Substitutions in a minibinder against a phage protein

The starting design is a 94-residue minibinder, rich in strands, that lies along a strand and loop region of a phage protein and reaches onto its helices. The structures are models, and every change in binding is a prediction, not a measurement.

Target: MALLNIDNVTEPFDLECALSYMRKNGEFIRCKTAEQDFYMYLEEIKRPAIKNGKRQLVTTETVWAFNQWGSTTLTLNISELFQDCFYLMRFDENGQPDWSDPRETTESEVADERISNA

Starting design: GTVTVELDFPGFEKLTATITIDEDEDDGVTIIEIEVEITATFKDKNGKEVTKSVTFRFELVLDEDDDEETLTLTIDPENDRLTIDQRARRRRHN

In silico complex, binder last:
Amino acid sequence: MALLNIDNVTEPFDLECALSYMRKNGEFIRCKTAEQDFYMYLEEIKRPAIKNGKRQLVTTETVWAFNQWGSTTLTLNISELFQDCFYLMRFDENGQPDWSDPRETTESEVADERISNA
Amino acid sequence: GTVTVELDFPGFEKLTATITIDEDEDDGVTIIEIEVEITATFKDKNGKEVTKSVTFRFELVLDEDDDEETLTLTIDPENDRLTIDQRARRRRHN
């Protein structure tokens, strides 16, 4: 099953992919840049509405954001909207947010390997 | 209605925000649906020109007897900031 690799995804991805993970897989997504470090998740609420003359359920979506001090307002840098700066958020054994360094780009991994092998 | 705003921001060859607002009703309750699509054209790390979009969806529920729900979307290119504040959806009626 292709979805088994979601828990092992260590490379960063863009916001469109982040939204897809939240909508389709219910993932918690971390945004880490030089200026920000927070995670977010998407809450889905269903309620009735009249659409096209018919009563049907409508889904609302709310994105909640949290930094290391608690809940925060969702703020993004326009310069980074389409950058690969989103990661799957990790939690420790006790369900607490893991704020350790997520995985950087492939170039950063190569640099870390050089240092490690020296 | 739909409104498209072009934004001038360094690093993007084209950057637009398209805001769509639609109103629905259910049993006397007004529902405002808001869709914000940000579309950008820029050169990727390989120098290739790409166009990408991201879409946010929100809803406000307006009831005569309840506190107002608010959604504040701030697009502030001068400060490199896009802020989405859904305070009414976080506050619960007592």
């Amino acid at each position: 099953m292709a979805l088994l690799n979601i828990d092992n995804v260590t490379e960063p991805f863009d916001l469109e992919c982040a939204l897809s993970y939240m909508r389709k897989n219910g993932e918690f997504i971390r945004c880490k840049t030089a200026e920000q470090d927070f995670y977010m998740y998407l809450e889905e609420i269903k309620r009735p509405a009249i659409k096209n003359g018919k009563r049907q359920l409508v889904t609302t979506e709310t994105v909640w954001a949290f930094n290391q001090w608690g809940s925060t307002t969702l703020t993004l840098n326009i310069s980074e909207l389409f950058q690969d700066c989103f990661y799957l958020m990790r939690f420790d054994e006790n369900g607490q947010p893991d704020w350790s360094d997520p995985r950087e780009t492939t170039e950063s991994e190569v640099a870390d390997e050089r240092i490690s092998n020296a | 209605g739909t409104v498209t705003v072009e934004l001038d921001f360094p690093g993007f060859e084209k950057l637009t925000a398209t805001i769509t607002i639609d109103e629905d009703e259910d049993d006397g309750v007004t529902i405002i649906e808001i869709e914000v699509e940000i579309t950008a054209t820029f050169k990727d790390k390989n120098g290739k020109e790409v166009t990408k979009s991201v879409t946010f969806r929100f809803e406000l529920v307006l009831d005569e007897d309840d506190d107002e729900e608010t959604l504040t979307l701030t697009i502030d290119p001068e400060n490199d900031r896009l802020t989405i504040d859904q305070r009414a959806r976080r506050r619960r009626h007592n």

Binder L82 and I84 pair their backbones with target L76 and L74. Binder F9, F12 and F42 gather around target I78 and F82, while acidic side chains elsewhere meet target R47 and K51. Each design modifies the template, meaning the best sequence so far, and all substitutions are in the binder.

In E59Q+I84K, the original glutamate forms a salt bridge with target R47, and the isoleucine rests on target L74. The design is predicted to bind much worse, and no reliable pose emerges. A charge placed against leucine is a plausible cause, though the substitutions cannot be separated.

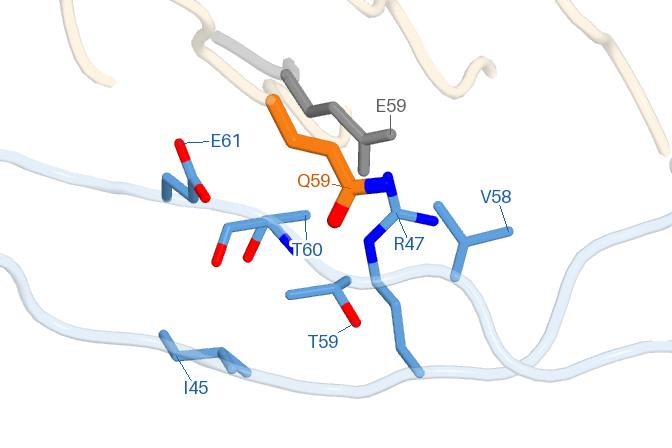
E59Q laid onto the template's pose near target R47 and T60, with the old side chain gray, the new one orange and target residues blue. In every panel, a dashed line is a polar contact in that particular model; only those that persist from model to model count as bonds in the text.

D24E+A40I enlarges an aspartate touching target K51 and an alanine touching target F82. Predicted binding falls sharply. The glutamate makes a salt bridge to K51, but binder F12 loses target I78 and F82, perhaps because the branched isoleucine disturbs that cluster.

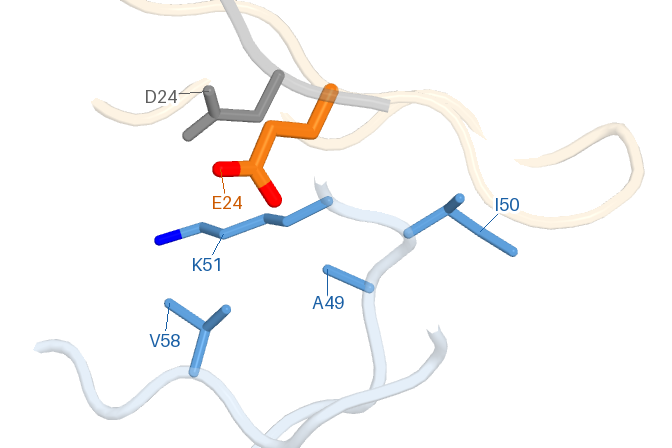
D24E beside target I50 and K51.

D67Y+T83I replaces a loop aspartate with no steady partner and a threonine hydrogen-bonded to target T75. This design is predicted to bind better and becomes the template. The tyrosine lies against target R47 and hydrogen-bonds to it, while the isoleucine packs on T75. Either added surface could outweigh the polar contacts lost.

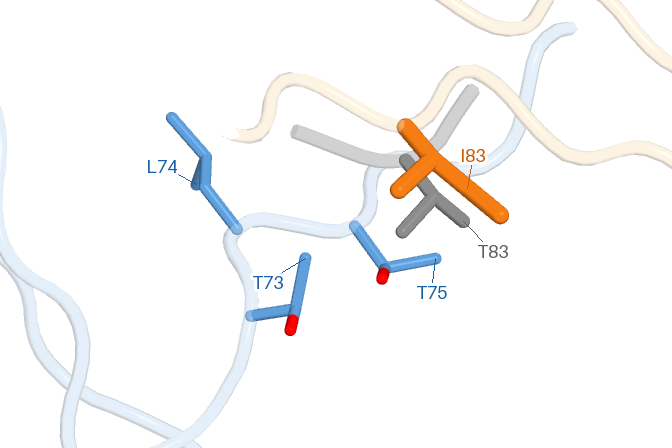
T83I with target T73, L74 and T75.

T55I+E59T alters a threonine that now only grazes target L19 and a glutamate resting on target T60. Binding is again predicted to improve, and both substitutions are kept. Their own contacts hardly change, but binder F56 gains target L19 and binder Q86 bonds to the backbone of target V63. Both new residues favor strands, so the benefit may be indirect. Evidently position 59 needs no charge.

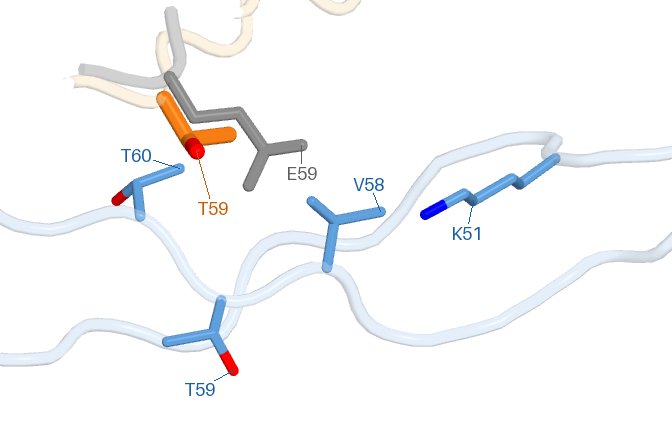
E59T near target V58 and T60.

Next comes F9Y+D80Y. The phenylalanine covers target I78 and S79, and the aspartate hydrogen-bonds along target N77 to S79. The model has this design binding much worse. Y9 retains only a glancing contact, and Y80 only a backbone bond to target I78. The larger side chains probably fit poorly at this helix start.

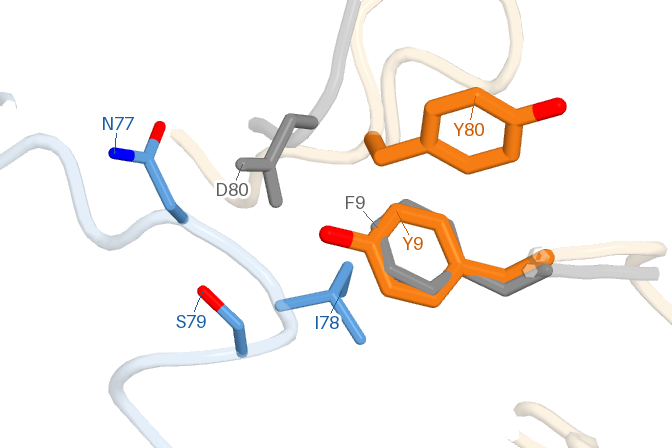
D80Y and F9Y around target N77, I78 and S79.

L15V+F56Y changes a leucine that brushes target I78 and a phenylalanine seated among target L15, L19 and L76. Far worse binding is predicted, without a dependable pose. A hydroxyl among leucines could be costly, and the shorter valine may also loosen the binder's core.

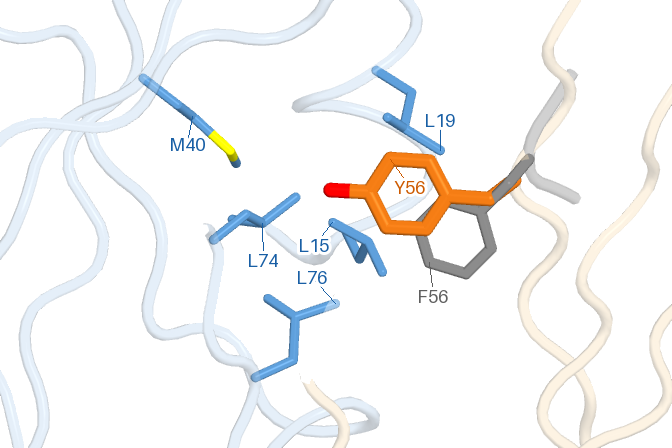
F56Y with target L15, L19 and L76.

In D26E+A88I, the aspartate touches target I50 and the alanine barely reaches target R47. Predicted binding stays about the same, so the template stands. The glutamate adds hydrogen bonds to the backbone of target N52 and G53, while the isoleucine remains marginal. Such bonds may do little more than replace those to water.

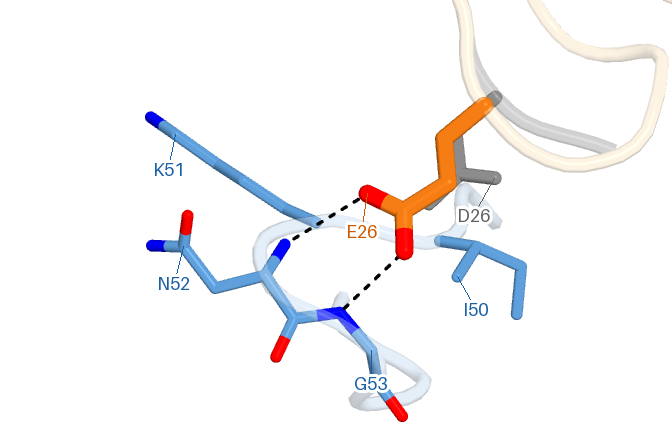
D26E beside target I50, N52 and G53.

F12N+L82S swaps a phenylalanine on target I78 and a leucine on target L76 and L81 for small polar residues. The design is expected to bind much worse, and its placement becomes uncertain. Removing so much nonpolar surface from one patch is the likely reason.

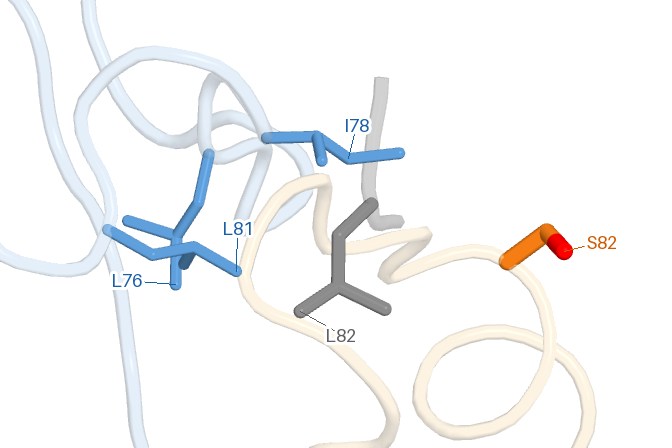
L82S laid onto the template's pose near target L76, I78 and L81.

D26N+K52E neutralizes the aspartate on target I50 and reverses the charge of a lysine lying against target F82. The prediction is essentially unchanged. Both replacements keep those contacts, suggesting that neither depends much on charge.

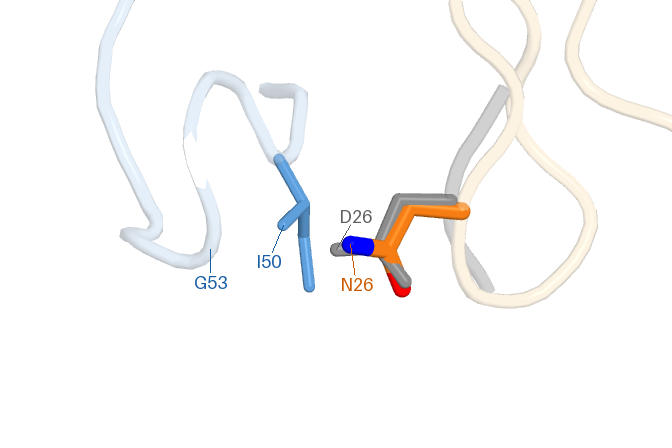
D26N near target I50 and G53.

A40E+A88H replaces the alanines at target F82 and at the fringe of target R47. It is predicted to bind about as well as the template. The glutamate still touches F82 and the histidine packs and hydrogen-bonds with R47, but binder F9 loses target I78 and S79. Gains and losses may cancel.

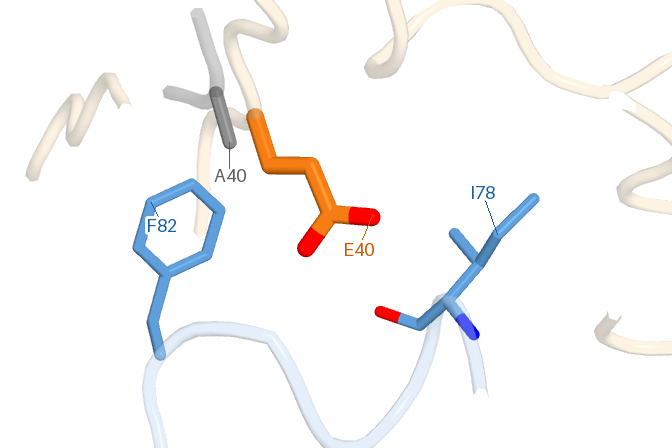
A40E with target I78 and F82.

V54L+D80G lengthens a valine on target L15 and F82 and removes the side chain bonding to target S79. Here the prediction is worse binding. The leucine additionally reaches target E16 and L81, but the glycine keeps only a backbone bond to target I78. The lost hydrogen bonds probably matter, although crowding by leucine is also possible.

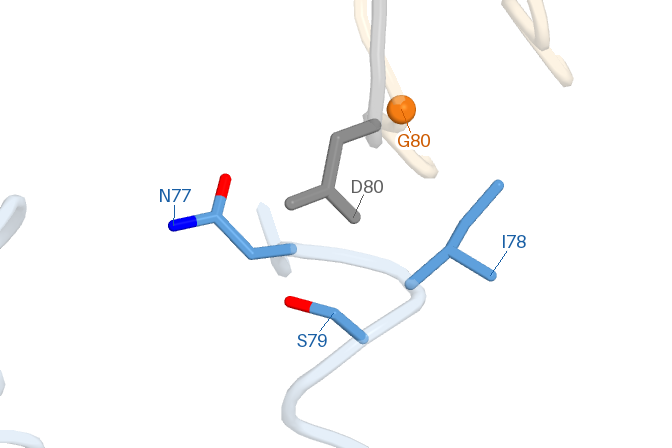
D80G beside target N77, I78 and S79.

V61I+E69D changes a valine on target R47 and V58, and a glutamate that pairs with R47 and hydrogen-bonds to target T60. The design is predicted to bind better and is carried forward. The isoleucine extends onto target A49, the aspartate preserves the salt bridge, and binder T59 gains a backbone hydrogen bond to target T60. Together they may seat this edge more snugly.

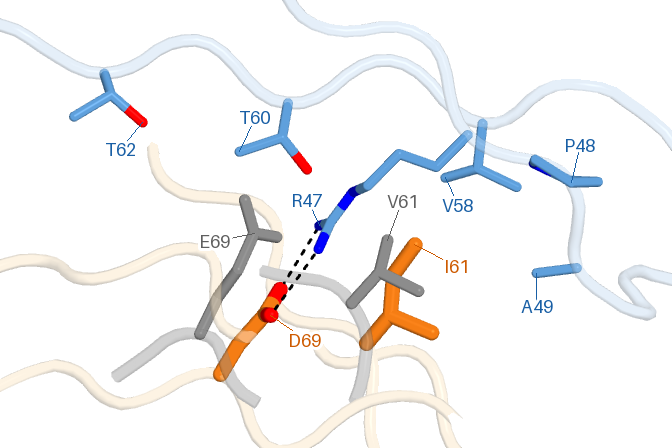
V61I and E69D among target R47, A49, V58 and T60.

In D27A+F56Y, the aspartate skims target I50 and the phenylalanine now sits on target L15 and L76. Predicted binding worsens. The alanine packs on I50, while the tyrosine trades its partners for target L19. Both designs containing Y56 fare poorly, which suggests, without isolating it, that the hydroxyl is unwelcome.

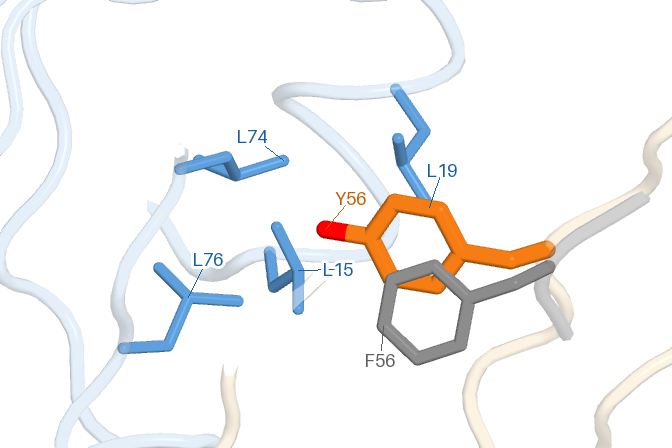
F56Y among target L15, L19 and L76.

A40L+A88S revisits the alanine on target F82 and the one grazing target I45 and R47. This pair is predicted to bind worse. The serine finds no steady partner. The leucine touches F82, but binder F42 loses that contact and binder F12 leaves target I78. Like isoleucine, leucine may displace its neighbors where the more flexible glutamate can bend away.

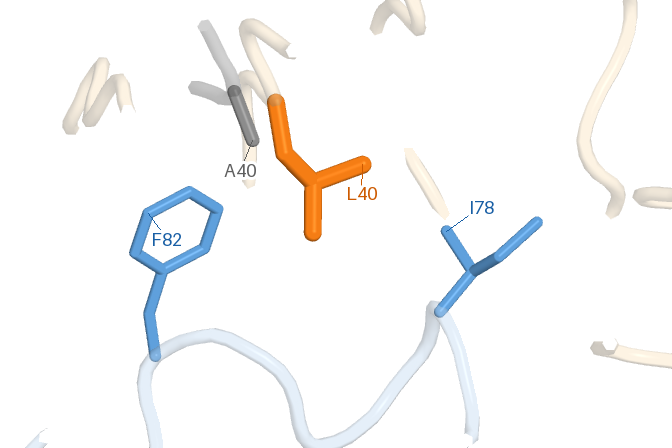
A40L near target I78 and F82.

D80N+D85Y replaces the aspartate bonded to target I78 and S79 and another touching target T73. No appreciable change in binding is predicted. The tyrosine makes no lasting contact, and the asparagine preserves the hydrogen bonds to I78 and S79. Set beside tyrosine and glycine at 80, this suggests that size and hydrogen bonding matter more than charge.

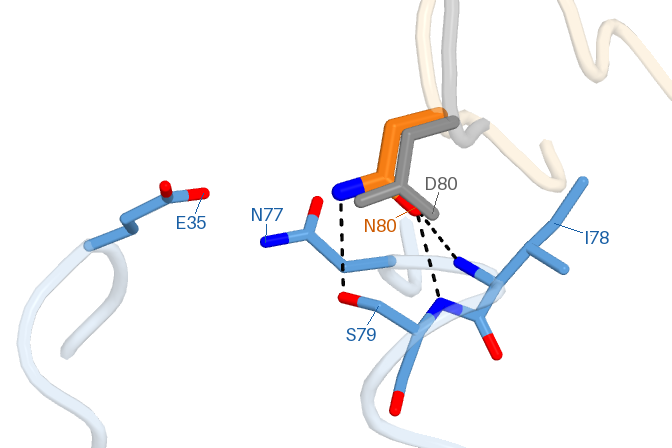
D80N with target E35, N77, I78 and S79.

D69E+I75F lengthens the aspartate paired with target R47 and enlarges an isoleucine just reaching target I78. Binding is predicted to be worse. The phenylalanine packs on I78, but the salt bridge disappears and binder I61 and L82 lose target A49 and L81, respectively. Glutamate made that bridge in an earlier template, so its length alone is an incomplete explanation.

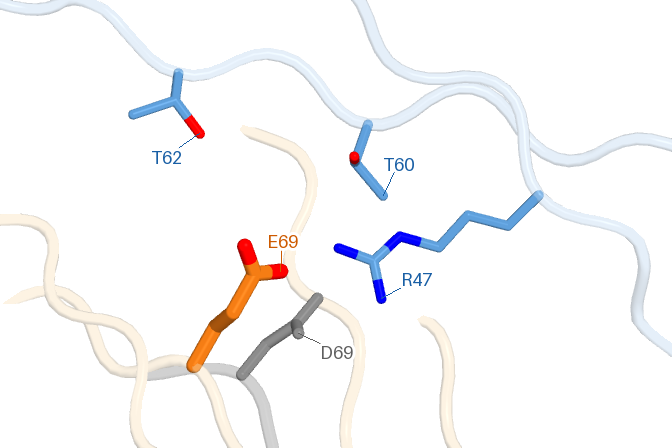
D69E near target R47, T60 and T62.

The best design overall carries T55I+E59T+V61I+D67Y+E69D+T83I. It has a confidently modelled interface and is predicted to bind much better than the start.

Final design: GTVTVELDFPGFEKLTATITIDEDEDDGVTIIEIEVEITATFKDKNGKEVTKSVIFRFTLILDEDDYEDTLTLTIDPENDRLIIDQRARRRRHN

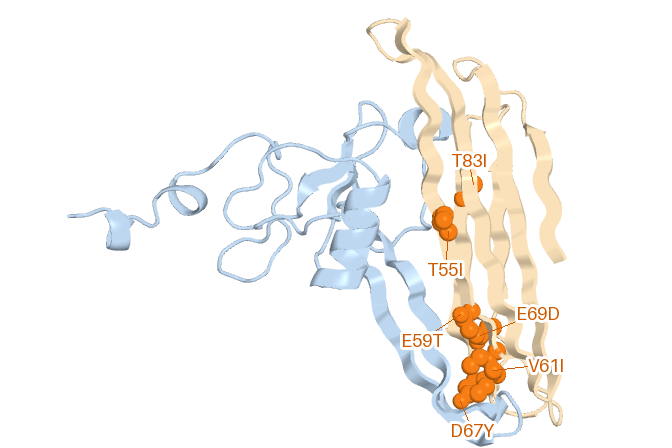
The final complex, with the target pale blue, the binder pale orange and side chains that differ from the start as orange spheres.

With substitutions made only in pairs, individual preferences remain inferences. The predictions favor nonpolar cover for target L15, L74, L76, I78, L81 and F82: phenylalanines at binder 9, 12, 42 and 56, aliphatic residues at 54, 82 and 84, and backbone pairing along target L74 to L76. Binder 80 suits aspartate or asparagine, which hydrogen-bond at target I78 and S79. Around target R47, the favored combination is isoleucine at binder 61, tyrosine at 67 and aspartate at 69. Isoleucine at 55 and 83 and threonine at 59 also accompany predicted gains, whereas binder 26 and 52 appear tolerant. The predictions argue against polar replacements at binder 12, 56, 82 and 84, bulky aliphatic side chains at 40, and glycine or tyrosine at 80.